The surface that the binder covers is a helical patch where positive and negative side chains sit among greasy ones, with a few loop residues at its edge. It belongs to a DUF1127 domain-containing protein from Paracoccaceae. The binder is a nanobody, a single antibody domain that reaches its target mainly through three loops, CDR1, CDR2 and CDR3. Every structure and every binding outcome here is a computed estimate, not a measurement, and would need experiments to confirm it.

Target sequence: MAYISSHRTNGNVADLLAKVVATVKDALHRRTVYTRTLRELQSLNDRELNDLGMSRASLRHIAHEAAYGL

Starting design: QVQLQESGGGLVQPGGSLRLSCAASGSTLDQRLMGWYRQVPGKERELVATILGEDIQLFADSARGRFTISRGNAKNTVYLQMNNLKPEDTAVYYCWSRDDDDSGTYTWGQGTQVTVSS

Modelled complex:
């Protein structure tokens, strides 16, 4: 038996699928931003972090805020 | 290699504003970290501001609340907007860029003088 095709009201199903795809794309993008930001922060040496008033212990929090907001 | 050219320095009265520009060019323009150091004579360079990713701004305590760092539309230019300038901000300001190859090597501009004096 083949999959049930889109003979149902397409607006509801197509709209739901588009929202799911967009949510997944946004989540992947946010994860990429987090990983990149954290890597960039971790590449700073201790003097540079001290100049910016940061500690290595806070870098994940900062990267999380950058990727996901407050 | 990335080549950096700074502009926008000058003499300004206390409370005034300046906008520094740094243009990056070269065979590879895909830079991960860009930012600004400053050097007061007799002291080591101080990291003042850096921009991460698209628009994440980080600042030294002395600059927070007064300075803004941003990228230009093509992301090969970085601006440092300096407001409410104080005599303590007098320094040579260097644009810098760090390659994403984990070498820790910085590319520096020539520096632009900022003097805050009445």
């Amino acid at each position: 038996m083949a999959y049930i095709s889109s003979h149902r009201t397409n607006g509801n199903v197509a709209d739901l699928l588009a929202k799911v795809v967009a949510t997944v794309k946004d989540a992947l993008h946010r994860r990429t931003v987090y990983t990149r930001t954290l890597r960039e922060l971790q590449s700073l040496n201790d003097r540079e972090l001290n100049d910016l008033g940061m500690s290595r212990a806070s870098l994940r929090h900062i990267a999380h805020e950058a990727a996901y907001g407050l | 290699q990335v080549q950096l050219q700074e502009s926008g320095g000058g003499l300004v009265q206390p409370g005034g504003s300046l906008r520094l520009s740094c243009a990056a060019s070269g065979s590879t323009l895909d830079q991960r970290l860009m930012g600004w150091y400053r050097q007061v004579p007799g002291k080591e360079r101080e990291l003042v501001a850096t921009i991460l990713g698209e628009d994440i701004q980080l600042f030294a305590d002395s600059a927070r609340g007064r300075f803004t760092i941003s990228r230009g539309n093509a992301k090969n230019t970085v601006y440092l907007q300096m407001n409410n300038l104080k005599p303590e901000d007098t320094a040579v300001y260097y644009c810098w860029s760090r390659d994403d190859d984990d070498s820790g090597t910085y590319t520096w501009g020539q520096g632009t003088q900022v003097t805050v004096s009445s």

Residues are numbered sequentially along each chain. Each design is compared with the working design, the best so far. At the outset that is the starting design, whose placement on the target the modelling leaves unsettled, so its contacts cannot be described.

## Design 1: Arg32 and Ile56

What happens with aspartate in place of Arg32, in the binder's CDR1, and valine in place of Ile56, in CDR2? The first edit reverses a charge; the second trims a greasy side chain. What either old residue touches is unknown.

Result: this design is expected to be a weaker binder, so both edits are dropped. Its own placement is unsettled too, and the contacts cannot say which edit matters.

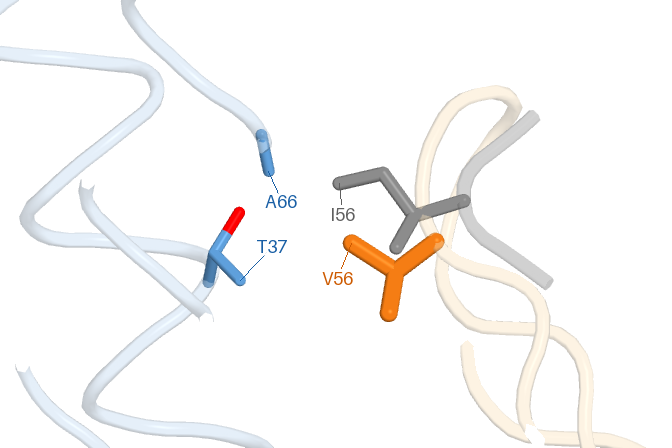
Valine in place of the binder's Ile56, near target Thr37 and Ala66; old side chain gray, new one orange, target residues blue. In every panel, a dashed line is a polar contact in that particular model; some don't hold up in repeat predictions, and the text doesn't count them.

## Design 2: Arg32

Suppose Arg32 loses its charge without gaining the opposite one: valine in place of Arg32, alone. Does the binder need the arginine here? The old contacts remain unknown.

Result: the prediction is again a weaker binder, and the arginine stays. Losing a positive charge near an acidic patch could be the cause, but no reliable contacts support that.

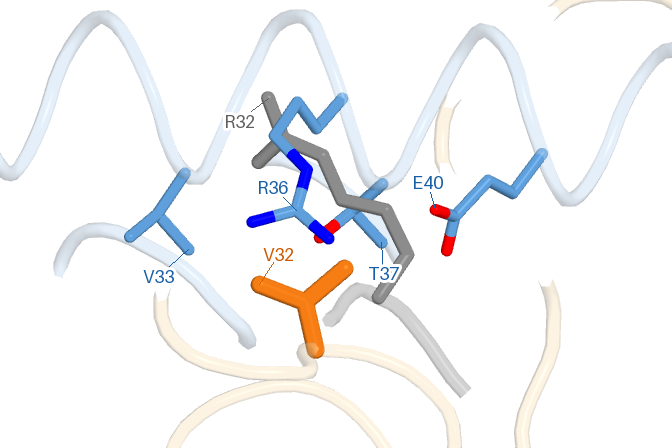
Valine in place of the binder's Arg32, with target Val33, Arg36, Thr37 and Glu40; the old binder is laid onto the new pose.

## Design 3: Gln31 and Arg98

Now two polar swaps: asparagine in place of Gln31, in CDR1, and asparagine in place of Arg98, in CDR3. The first only shortens the side chain, while the second also removes a charge. Which contacts are at stake cannot yet be said.

Result: this design is expected to be a weaker binder, and the working design is unchanged. The two edits came together, so neither can be blamed alone.

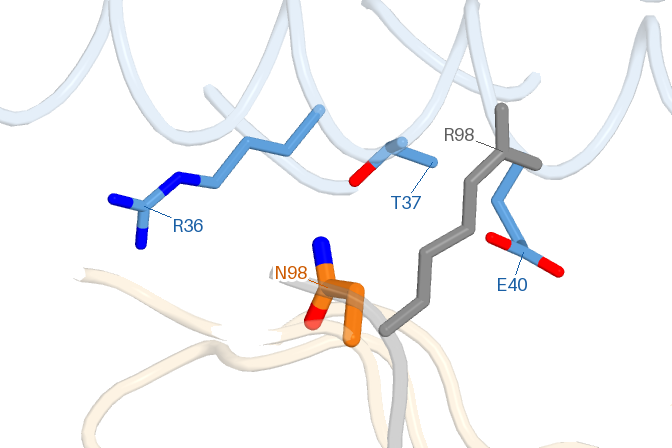
Asparagine in place of the binder's Arg98, with target Arg36, Thr37 and Glu40; the old binder is laid onto the new pose.

## Design 4: Arg98 and Tyr106

How much side chain does CDR3 need? Here glycine stands in place of Arg98 and leucine in place of Tyr106, with the old contacts still undefined.

Result: a weaker binder is expected, and neither edit is kept. A charge and an aromatic ring are both gone, but without a settled placement the loss cannot be divided between them.

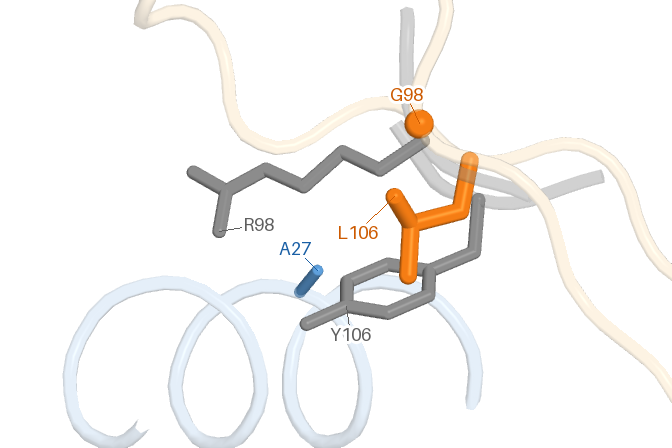
Glycine in place of the binder's Arg98 and leucine in place of Tyr106, with target Ala27; the old binder is laid onto the new pose.

## Design 5: Asp100

What if a negative charge in the middle of CDR3 becomes a small greasy side chain? The edit is valine in place of Asp100, whose own contacts are unknown.

Result: this design is expected to be a stronger binder, and Val100 joins the working design. The modelling now settles on a placement, with Val100 lying against the target's Arg39 and Glu40. Removing a negative charge beside Glu40 probably helps.

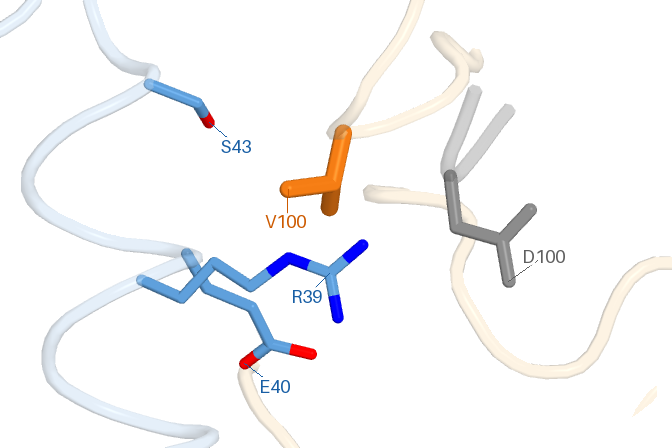
Valine in place of the binder's Asp100, with target Arg39, Glu40 and Ser43.

## Design 6: Leu33

Could a larger, polar-tipped ring do more than a greasy chain? Tyrosine goes in place of Leu33, a CDR1 residue that rests against the target's Glu40.

Result: a weaker binder is expected, and Leu33 returns. Tyr33 gains hydrogen bonds to Ser43 and to the backbone of Glu40. Yet the binder's Tyr37 loses its contacts with the target's Glu48, and Val100 its packing on Arg39. The bulkier ring probably costs more nearby than it brings.

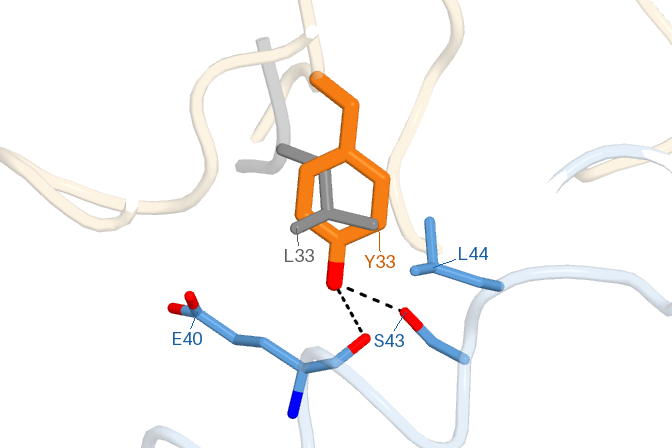
Tyrosine in place of the binder's Leu33, with target Glu40, Ser43 and Leu44.

## Design 7: Phe59 and Arg98

Can the interface spare both a ring and a charge? Leucine goes in place of Phe59, which only grazes the target's Leu52 from CDR2. Glycine goes in place of Arg98, whose side chain forms a salt bridge with Glu48 and a hydrogen bond to the backbone of Ser43.

Result: this design is expected to be a much weaker binder, and both edits are dropped. The settled placement is lost. Arg98 had more contacts to lose, which makes it the likelier culprit, but the pair was not separated.

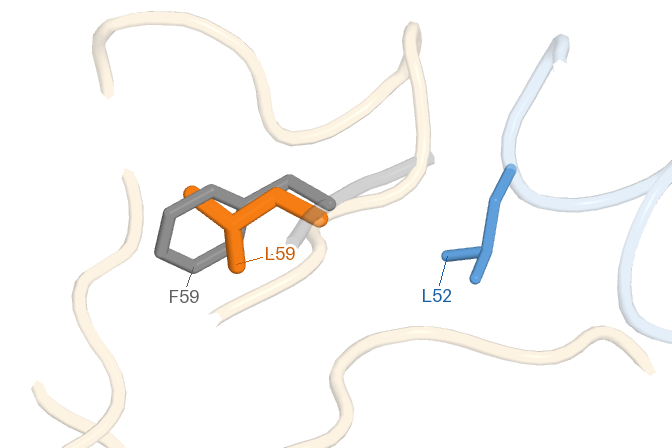
Leucine in place of the binder's Phe59, with target Leu52; the variant is laid onto the earlier design's pose.

## Design 8: Leu58 and Arg98

Might an aromatic ring stand in for the arginine? Phenylalanine replaces Arg98 and its polar contacts with the target's Ser43 and Glu48. Alongside it, valine goes in place of Leu58, a CDR2 residue packed against Leu52 and Met54.

Result: the prediction is a much weaker binder, so the working design stands. No reliable placement remains. Phenylalanine cannot pair with Glu48, though the shorter residue 58 may contribute as well.

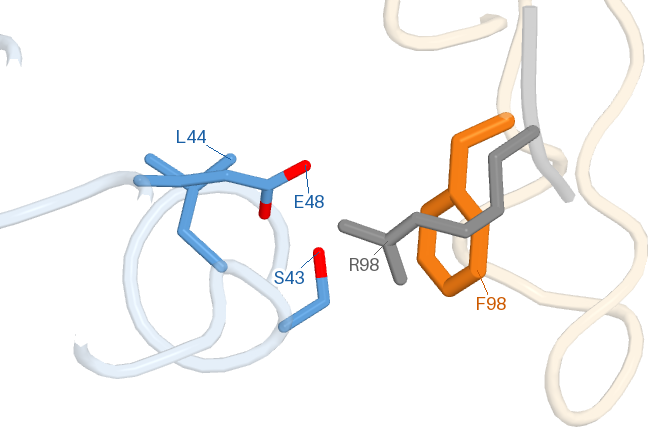
Phenylalanine in place of the binder's Arg98, with target Ser43, Leu44 and Glu48; the variant is laid onto the earlier design's pose.

## Design 9: Val100

Is it enough that the aspartate is gone from position 100, or does the valine itself matter? Glycine in place of Val100 takes away the side chain that lies on the target's Arg39 and Glu40.

Result: a weaker binder is expected, and Val100 stays. Gly100 makes only slight contact with Arg39. The greasy side chain therefore seems to earn its place.

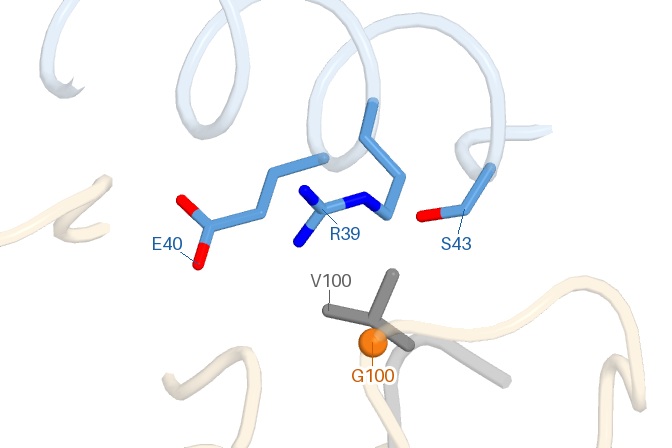
Glycine in place of the binder's Val100, with target Arg39, Glu40 and Ser43.

## Design 10: Ile56 and Arg98

What follows from leucine in place of Ile56 and serine in place of Arg98? Ile56 packs on the target's Thr37 and Ala66; Arg98 holds Glu48 and the backbone of Ser43.

Result: this design is expected to be a weaker binder, and neither edit is carried forward. The binder settles elsewhere, with Leu56 against the target's Val24 and Leu28 and Ser98 just grazing Val21. Serine has no charge to offer Glu48, which may loosen the original placement.

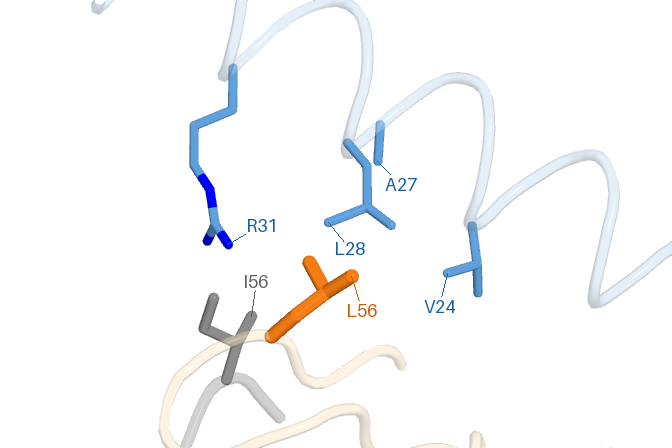
Leucine in place of the binder's Ile56, with target Val24, Ala27, Leu28 and Arg31; the old binder is laid onto the new pose.

## Design 11: Asp101 and Tyr106

How exact must CDR3 be? Glutamate in place of Asp101 keeps the charge that pairs with the target's Arg39, but on a longer chain. Phenylalanine in place of Tyr106 keeps the ring that packs on Glu48, but loses the hydroxyl that can hydrogen-bond to it.

Result: even these conservative edits are expected to give a weaker binder, and both are dropped. The placement becomes unsettled, and the two effects cannot be told apart.

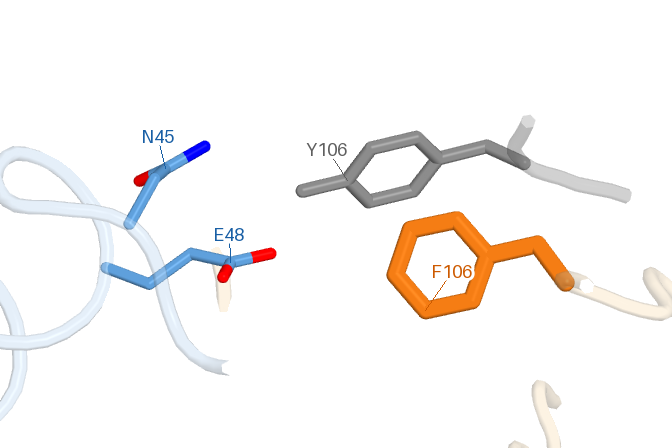
Phenylalanine in place of the binder's Tyr106, with target Asn45 and Glu48.

## Design 12: Ile56 and Arg98

Could tyrosine, both aromatic and polar, replace the arginine? It goes in place of Arg98, giving up the salt bridge with the target's Glu48. Threonine goes in place of Ile56, which packs on Thr37 and Ala66.

Result: a much weaker binder is expected, and the working design is kept. No dependable placement survives. Tyrosine lacks the positive charge that suits Glu48, but the more polar residue 56 may share the blame.

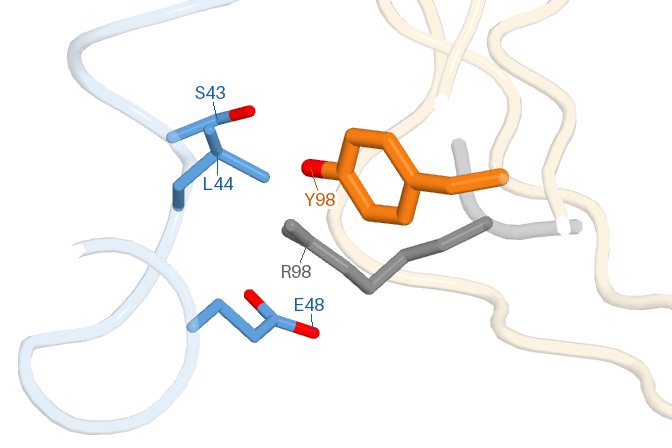
Tyrosine in place of the binder's Arg98, with target Ser43, Leu44 and Glu48; the variant is laid onto the earlier design's pose.

## Design 13: Leu58 and Phe59

Will the greasy end of CDR2 accept a charge? Glutamate goes in place of Leu58, which packs on the target's Leu52 and Met54, and leucine in place of Phe59, which only brushes Leu52.

Result: this design is expected to be a much weaker binder, and both edits are discarded. The placement is lost. A negative charge suits a greasy pocket poorly, which probably counts for more than the change at the lightly placed Phe59.

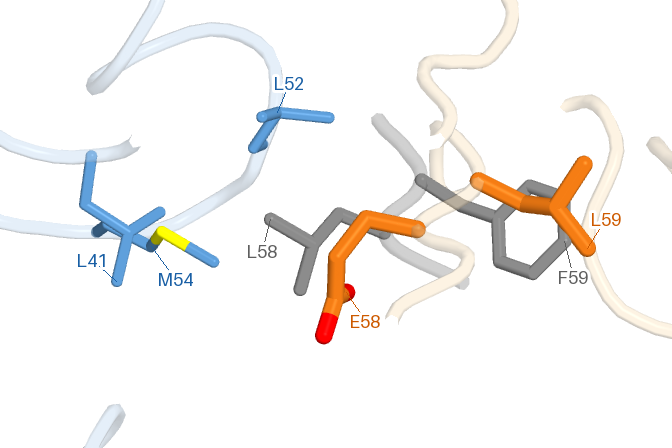
Glutamate in place of the binder's Leu58 and leucine in place of Phe59, with target Leu41, Leu52 and Met54.

## Design 14: Leu52 and Tyr106

Is there room for a much bigger side chain in CDR2? Tryptophan goes in place of the binder's Leu52, which packs on the target's Glu40 and Leu41. Glycine goes in place of Tyr106, which packs on and hydrogen-bonds to Glu48.

Result: the prediction is a much weaker binder, so neither edit stays. With no settled placement, extra bulk at one position and a missing ring at the other are both plausible causes.

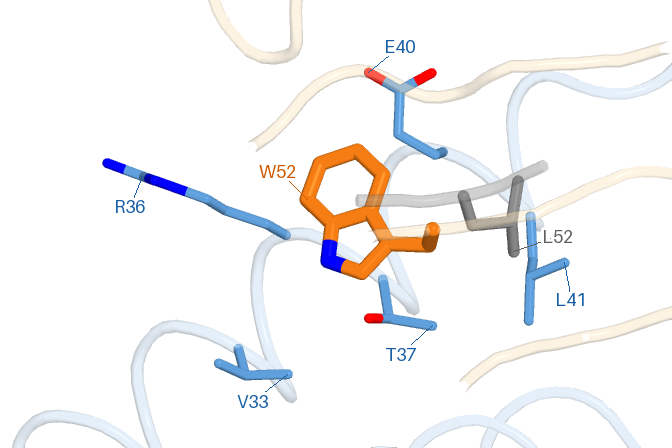
Tryptophan in place of the binder's Leu52, with target Val33, Arg36, Thr37, Glu40 and Leu41.

## Design 15: Leu33 and Glu54

What can a flexible greasy chain and a new ring do? Methionine goes in place of Leu33, which packs on the target's Glu40. Tyrosine goes in place of Glu54, a CDR2 residue with no steady contact.

Result: this design is expected to be a much stronger binder, and both edits enter the working design. Met33 reaches Leu44 as well as Glu40, and Tyr54 covers Val33 and Arg36. Losing a negative charge and gaining a ring probably helps, though the edits were not tested apart. Some older contacts go, including the hydrogen bond from Tyr106 to Glu48.

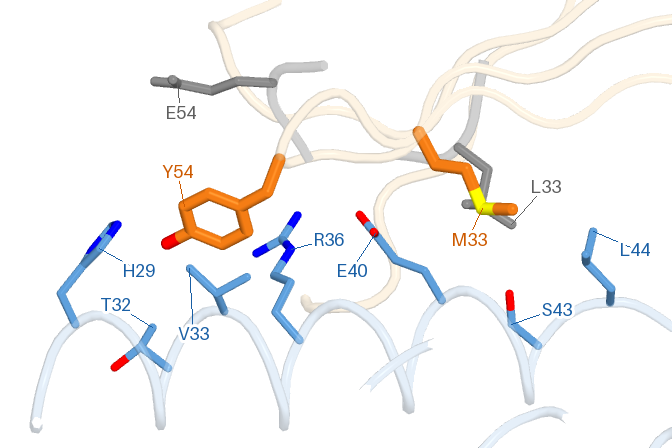
Methionine in place of the binder's Leu33 and tyrosine in place of Glu54, with target His29, Thr32, Val33, Arg36, Glu40, Ser43 and Leu44.

## Design 16: Gln31

Does the length of residue 31 matter? Asparagine goes in place of Gln31, whose backbone hydrogen-bonds to the target's Arg36.

Result: this design is expected to bind about equally well, so Gln31 stays. Asn31 keeps the same backbone bond, which does not depend on the side chain, and that probably explains the tie.

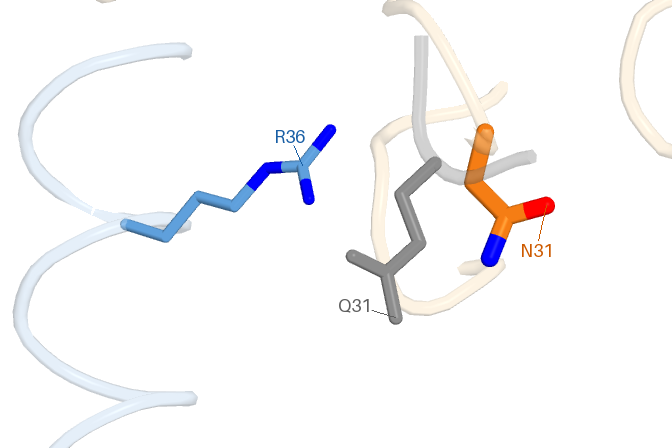
Asparagine in place of the binder's Gln31, with target Arg36.

## Design 17: Met34 and Ile56

Can two greasy residues be trimmed together? Valine goes in place of Met34, which has no steady contact with the target, and valine in place of Ile56, which packs on Ala66.

Result: a stronger binder is expected, and both edits join the working design. Val56 only lightly touches Thr37, Ile62 and Ala66, while Val100 again packs on Arg39. These contacts do not clearly explain the gain.

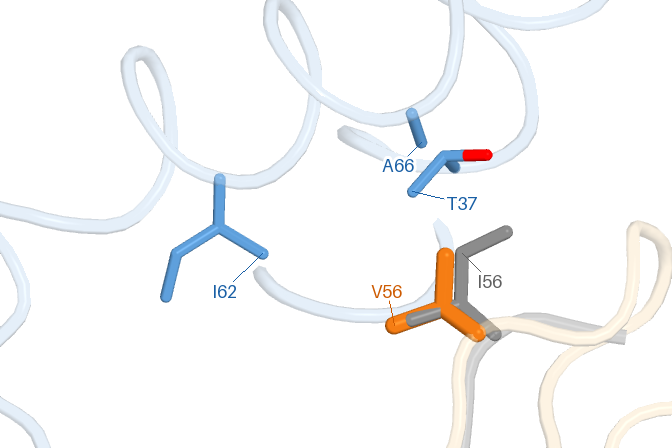
Valine in place of the binder's Ile56, with target Thr37, Ile62 and Ala66.

## Design 18: Gln31 and Gly53

What does a side chain add where there was none? Valine goes in place of Gly53, whose backbone hydrogen-bonds to the target's Glu40. Asparagine again goes in place of Gln31, bonded through its backbone to Arg36.

Result: the prediction is no real change, and neither edit is kept. Both backbone bonds remain, and Val53 packs on Arg36 and Glu40. But Arg98 loses its salt bridge with Glu48, which may cancel the benefit.

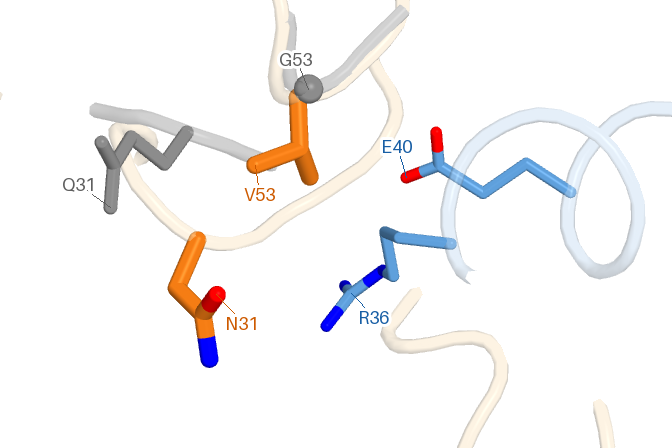
Valine in place of the binder's Gly53 and asparagine in place of Gln31, with target Arg36 and Glu40.

## Design 19: Gln31 and Arg32

Does Arg32 still matter now that its surroundings have changed? Valine goes in place of Arg32, which only skims the target's Arg36, and asparagine in place of Gln31, with its backbone bond to the same residue.

Result: this design is expected to bind about as well as the working design, which stays as it was. Val32 makes equally light contact, with Arg36 and Glu40. Arg98 gains packing on Ser43 but loses its salt bridge with Glu48.

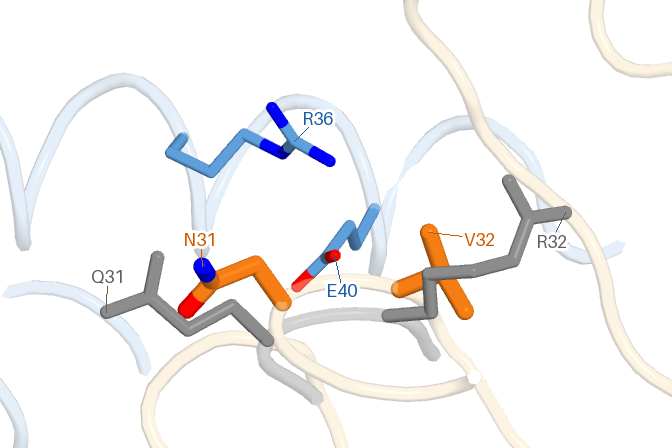
Asparagine in place of the binder's Gln31 and valine in place of Arg32, with target Arg36 and Glu40.

The overall best is therefore the design carrying Met33, Val34, Tyr54, Val56 and Val100. It is expected to be a much stronger binder than the starting design, with a confidently modelled interface.

Final design: QVQLQESGGGLVQPGGSLRLSCAASGSTLDQRMVGWYRQVPGKERELVATILGYDVQLFADSARGRFTISRGNAKNTVYLQMNNLKPEDTAVYYCWSRDVDDSGTYTWGQGTQVTVSS

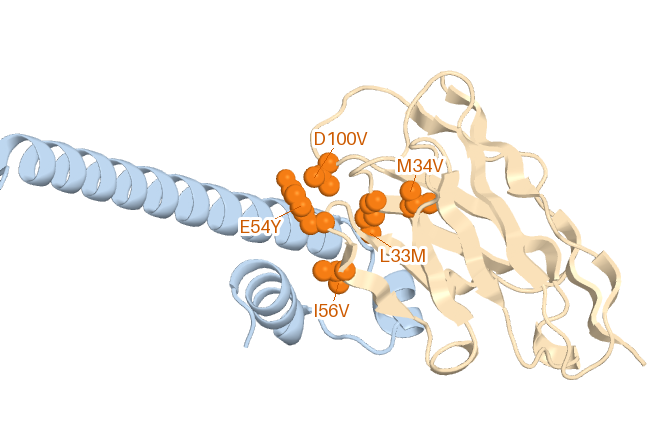
The whole final complex, target pale blue and binder pale orange, with side chains that differ from the start as orange spheres.

## What this target wants from a binder

The predictions favor a binder that matches charges at the rim and greasy surfaces between them. In CDR3, position 98 calls for arginine, which meets the target's Glu48 and Ser43. Every replacement tried there is predicted weaker, though always alongside another edit. Position 100 favors a small greasy side chain: aspartate and glycine both fare worse. Negative charge belongs instead at Asp99 and Asp101, which face the target's arginines.

In CDR2, Leu52 and Leu58 supply greasy contact, and the predictions advise against tryptophan at 52 and against valine or glutamate at 58, although partner edits blur each case. An aromatic ring at 54 looks useful over Val33 and Arg36. In CDR1, position 33 favors methionine over tyrosine, with the caution that methionine arrived together with Tyr54.

Other positions are more forgiving. Asparagine does as well as glutamine at 31, where the backbone makes the bond. Position 32 depends on context: valine is predicted to hurt in the starting design but not later, when paired with Asn31. Position 56 is just as dependent on its partners. Above all, avoid placing a negative charge against Glu40 or the greasy Leu52 and Met54, and avoid giving up the positive charge that answers Glu48.